User: What is the target, and where does the binder sit on it?

Target sequence: MTCEADAIHLLRQRGYRVTPQRALILRALRHANGHITAGEIARQVQEHFPTVDLSTVYRTLALLKELRLVTETDLGAGDARYEWAPEQPHHHLICTACGAIQVLEHGALATLQRTLDEQYGFDADLDHFAIFGRCRACRAGGGGNGRST

Starting binder sequence: SFLKLSKKEEKILEKYAKKMRENANDIDKLVELLKEARKEIRKMPGIEASEEQKEFLFNFIMYVLQQILKKNHPEKFKGYDDDDYYDYLEERTQ

Reply: The target is PerR, a bacterial peroxide-responsive repressor. Its site combines a nonpolar patch (Pro20, Ala23, Leu24, Phe49) with polar Gln21 and Thr51 and several arginines. The 94-residue minibinder meets it with its N-terminal loop and helices 3 and 4. Every structure and binding outcome here is a prediction, with no measurement behind it.

User: What does Phe2Ile do in the binder's loop?

Reply: Computed binding stays about level. Isoleucine keeps the backbone hydrogen bond to PerR's Arg27 but loses the ring's packing against Arg27, Ala28, His31, Gln44 and Val45, which suggests that packing is dispensable here. The start remains the working design.

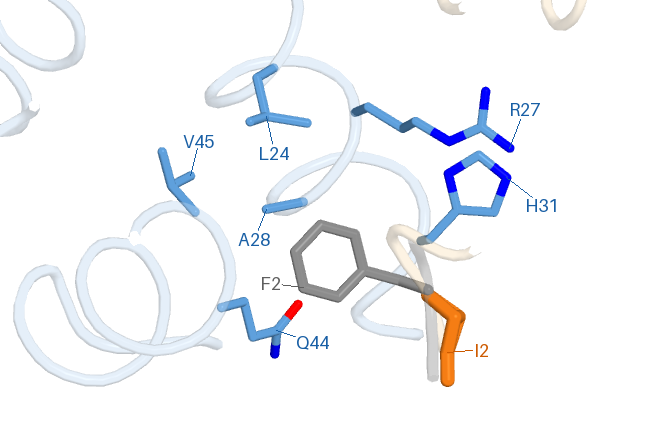
Phe2Ile, with the old side chain gray, the new one orange, and target residues including Arg27 and His31 blue. Only one of the repeated predictions is pictured each time, with dashes for its possible hydrogen bonds; the discussion ignores those that don't recur across predictions.

User: And Asp83Glu, in helix 4?

Reply: This swap is predicted to boost binding. Aspartate only rests against the target's Arg17, while glutamate also forms salt bridges with Arg17 and Arg22. Its extra methylene may bring the charge within reach in this pose. Glu83 joins the working design.

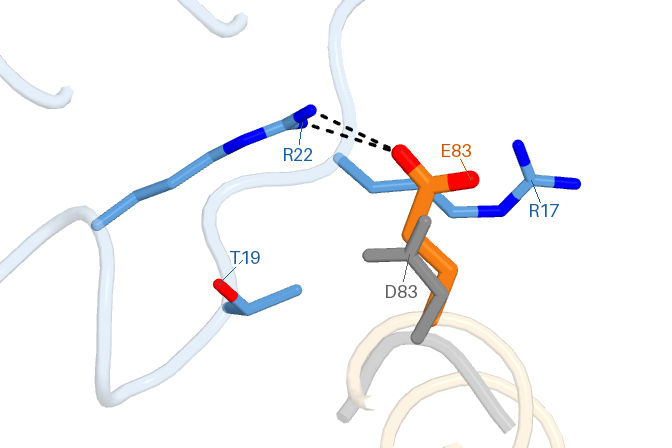
Asp83Glu beside target Arg17, Thr19 and Arg22.

User: What about Phe2Ile, Asn59Leu and Gln66Glu together?

Reply: The modelled interaction gets stronger, and all three carry forward. Ile2 now packs against PerR's Leu24, Ala28, His31, Gln44 and Val45, giving up Arg27 and Phe49. In helix 3, Leu59 loses the target's Ala23 but offers Pro20 a nonpolar partner, plausibly a better match than an amide. Glu66 keeps the hydrogen bond to Gln21. No single swap can take the credit.

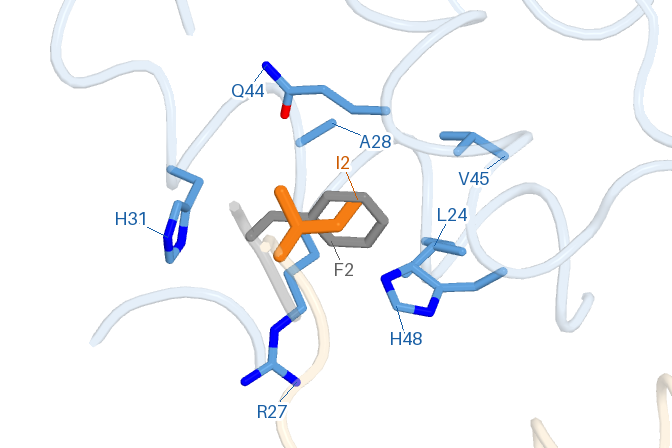
Phe2Ile among target Leu24, Ala28, His31 and Val45.

User: How does Asp82Asn fare?

Reply: Computed binding goes down, so Asp82 stays. This helix 4 aspartate hydrogen-bonds to the target's Gln21, whereas asparagine finds no lasting partner. The charged carboxylate is probably the better acceptor.

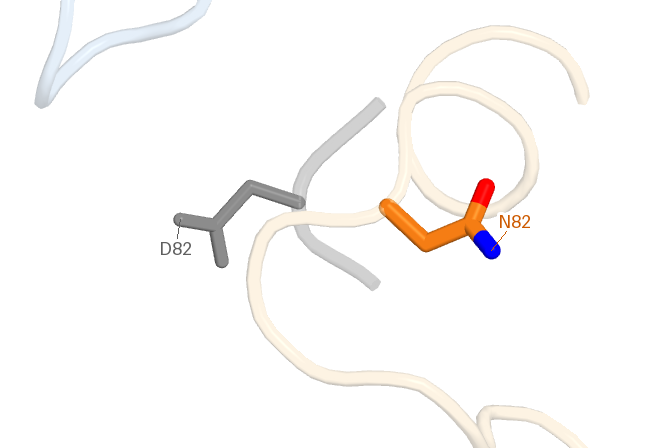
Asp82Asn, with the old binder laid onto the new pose and no target residue near enough to draw.

User: What happens with Glu83Phe?

Reply: It is predicted to diminish binding greatly and is set aside. Glu83 lies against PerR's Arg17 and pairs with Arg22, a salt bridge no phenyl ring can make. That loss is a likely cause, though the variant cannot be placed reliably.

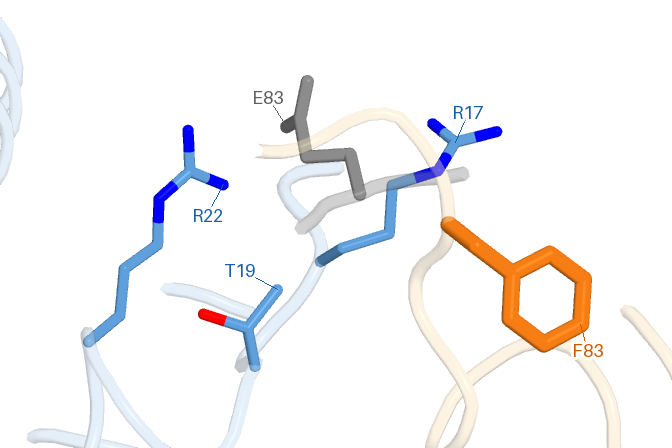
Glu83Phe laid onto the earlier pose, near target Arg17 and Arg22.

User: And Phe56Ser, in helix 3?

Reply: The modelled interaction gets much weaker. Phenylalanine covers the target's Ala23, Leu24 and Arg27, while serine only grazes Ile8 and Arg27. A small polar group presumably leaves that patch uncovered. The working design keeps Phe56.

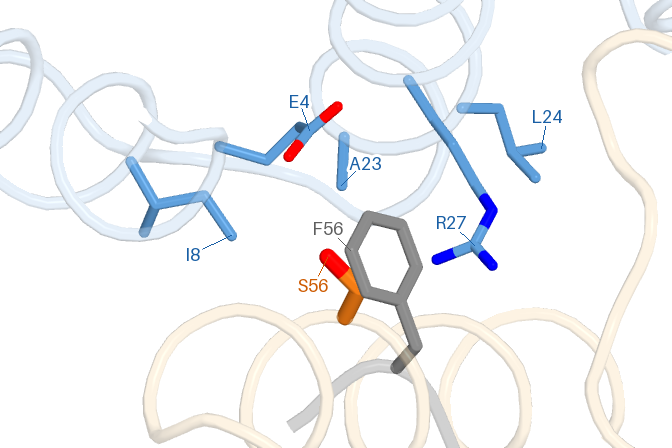
Phe56Ser facing target Ile8, Ala23, Leu24 and Arg27.

User: What do Glu52Ser, Phe56Asn and Glu66Tyr do as a set?

Reply: Computed binding goes down sharply, and none is kept. They replace side chains that touch PerR at Glu4 and Ala5, the Leu24 patch and Gln21, respectively. Losing the ring at 56 again is a plausible cause, but the swaps are not separated and the new contacts are uncertain.

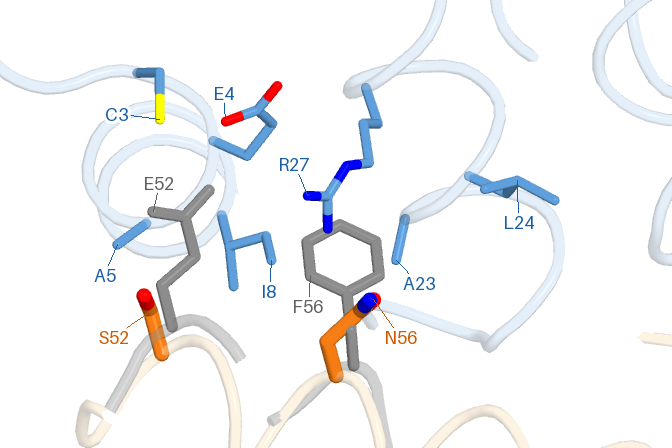
Glu52Ser and Phe56Asn laid onto the earlier pose, near target Glu4, Ala5 and Leu24.

User: How about Glu66Leu, Asp82Ala and Asp87Asn?

Reply: Together they are predicted to diminish binding severely, leaving no dependable pose. Glu66 and Asp82 both hydrogen-bond to the target's Gln21, and Asp87 forms a salt bridge with Arg17. Leucine and alanine cannot make those hydrogen bonds, and asparagine lacks the charge, so each may contribute. All three acids stay.

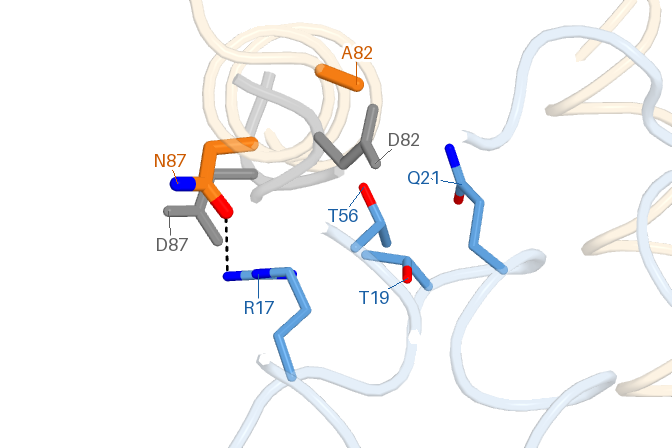
Asp82Ala and Asp87Asn with target Arg17, Thr19 and Gln21.

User: What does Leu59Tyr do?

Reply: The modelled interaction gets weaker, so Leu59 remains. Leucine touches only PerR's Pro20. Tyrosine packs more widely and hydrogen-bonds to Arg12 and the Val18 backbone, gains that do not explain the result. Its bulk may shift the binder, since Ile2 loses the target's Val45 and Tyr63 loses Pro20.

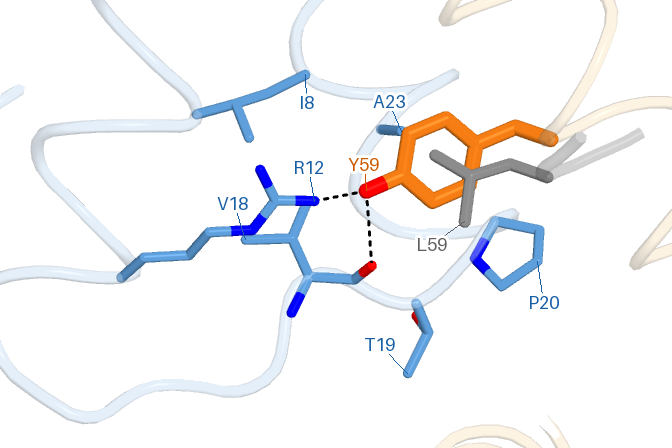
Leu59Tyr near target Arg12, Val18 and Pro20.

User: And a design with Glu52Arg, Tyr63His and Tyr86Glu?

Reply: Computed binding goes down steeply, with no trustworthy placement, and the design is dropped. Tyr63 normally lies against the target's Pro20, Phe49 and Pro50 and hydrogen-bonds to Thr51, while Tyr86 covers Arg17, Val18 and Thr19. Replacing both tyrosines may cost that packing, though the charge reversal at 52 could also matter.

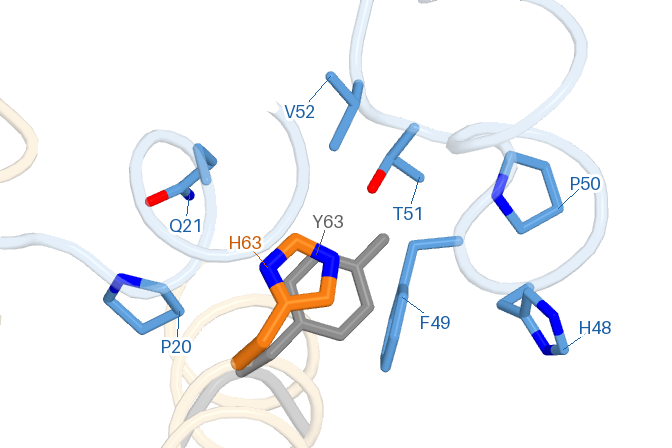
Tyr63His amid target Pro20, Phe49, Pro50 and Thr51.

User: What about Glu55Lys alone?

Reply: This swap is predicted to diminish binding by a wide margin. Glu55, in helix 3, forms a salt bridge with PerR's Arg12. Lysine holds no stable contact, probably because the two positive charges repel. Glu55 stays.

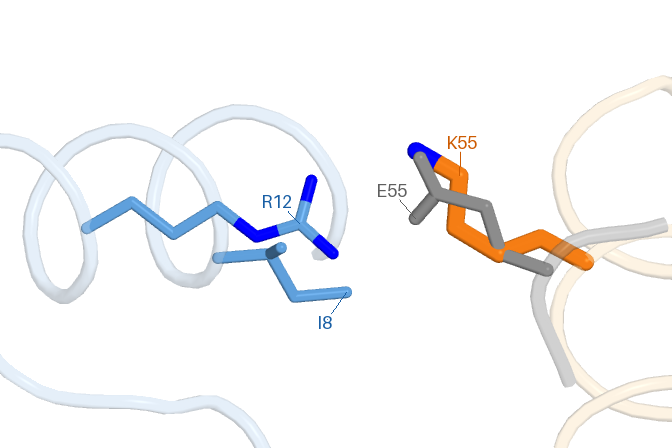
Glu55Lys opposite target Ile8 and Arg12.

User: How do Ile2Met, Glu52Lys and Tyr63Met fare?

Reply: The modelled interaction gets weaker, so the working design stands. Met2 packs much as the starting phenylalanine does, and Lys52 still touches the target's Ala5. Met63 retains Pro20 and Phe49 but lacks tyrosine's hydrogen bonds to Thr51. That loss is a reasonable suspect, though it is not isolated.

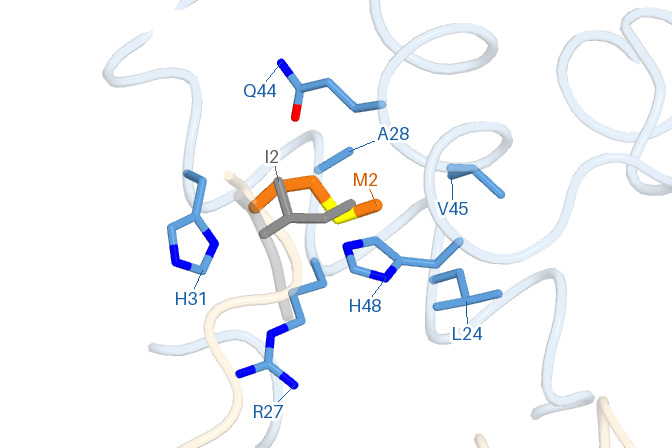
Ile2Met beside target Arg27, Ala28, His31 and Gln44.

User: What if Glu83Asp restores the shorter acid?

Reply: Computed binding hardly moves. Both acids touch PerR's Arg17 and bridge to Arg22 in this setting, suggesting that making the bridge matters more than side-chain length. The working design retains Glu83.

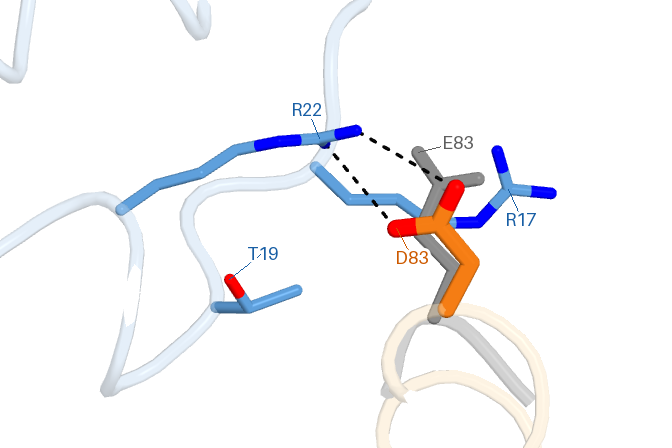
Glu83Asp with target Arg17, Thr19 and Arg22.

User: And Ile2Phe, Gln53Glu and Glu66Gln?

Reply: The modelled interaction becomes far weaker, and none carries forward. Phe2 regains its backbone bond to the target's Arg27, and Gln66 still bonds to Gln21. Glu53 loses glutamine's faint touch on Arg27. Elsewhere, the binder's Ser1 and Tyr63 lose hydrogen bonds to His48 and the Thr51 backbone, respectively. These modest shifts do not fully explain so large a drop.

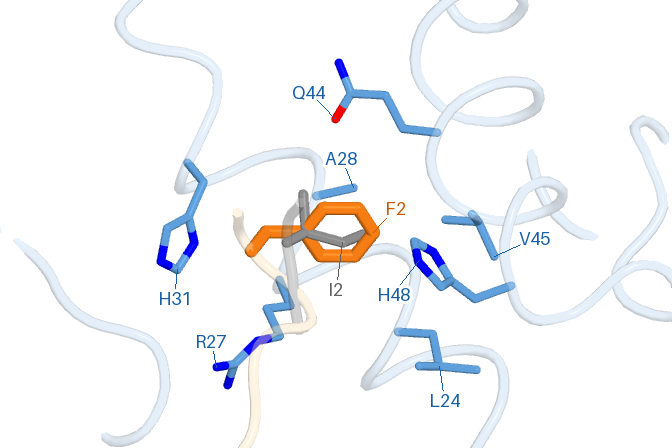
Ile2Phe near target Leu24, Arg27, His31 and His48.

User: What comes of Leu3Lys, Phe56Tyr and Asp87Thr?

Reply: Computed binding goes down a long way, so these are discarded. Lys3 abandons leucine's packing on PerR's His48. Tyr56 reaches Glu4 and Ile8 but leaves Leu24, and Thr87 trades the Arg17 salt bridge for a hydrogen bond. Lost nonpolar contact and lost charge may both contribute.

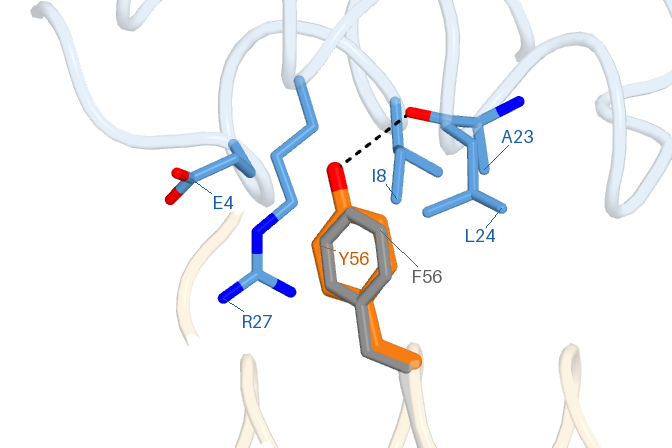
Phe56Tyr among target Glu4, Ile8, Leu24 and Arg27.

User: What does Phe60Thr do, in helix 3?

Reply: It is predicted to boost binding and enters the working design. Threonine touches the target's Phe49, as phenylalanine does, and the binder's Leu3 gains a backbone hydrogen bond to Arg27. The smaller side chain may let the loop settle more favorably.

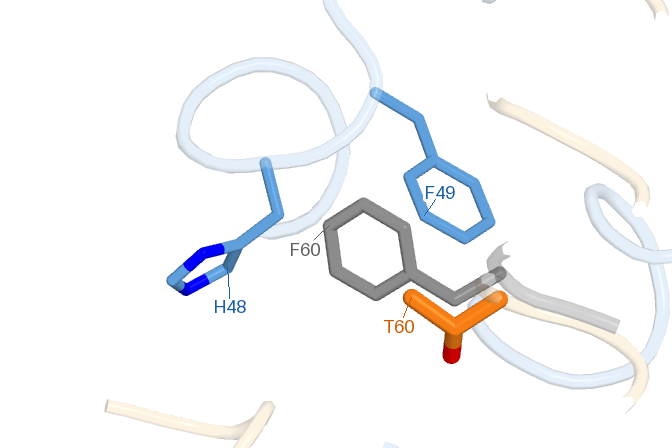
Phe60Thr beside target His48 and Phe49.

User: Which design ranks highest overall?

Reply: The one carrying Phe2Ile, Asn59Leu, Phe60Thr, Gln66Glu and Asp83Glu, whose computed binding is far stronger than the start's.

Its sequence: SILKLSKKEEKILEKYAKKMRENANDIDKLVELLKEARKEIRKMPGIEASEEQKEFLFLTIMYVLEQILKKNHPEKFKGYDDEDYYDYLEERTQ

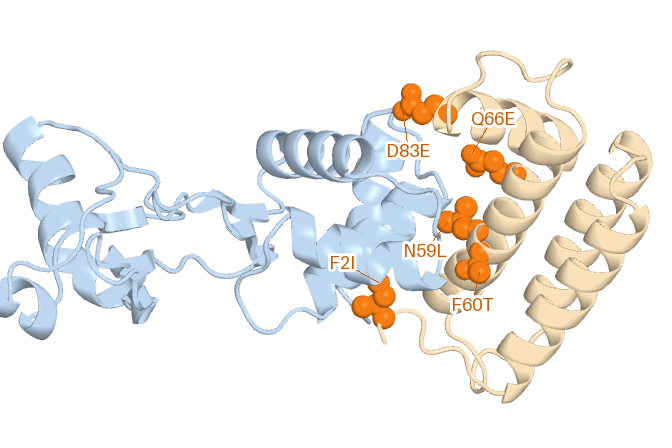
The final complex, with the target pale blue, the binder pale orange and side chains that differ from the start as orange spheres.

User: So what does PerR want from a binder?

Reply: The predictions favor nonpolar packing flanked by acids. Single swaps give the clearest support to the binder's Phe56 over PerR's Ala23 and Leu24, Glu55 against Arg12, Asp82 at Gln21, and either acid at 83, provided it reaches Arg22. They also favor moderate size in helix 3, with leucine over tyrosine at 59 and threonine over phenylalanine at 60.

Combined swaps suggest, less firmly, keeping the binder's Tyr63 on Phe49 and Thr51, Tyr86 and Asp87 on Arg17, a hydrogen-bond acceptor at 66, and nonpolar residues at 2 and 3. The predictions disfavor a positive charge at 55, a small polar residue at 56, and removing the charge at 82 or 83.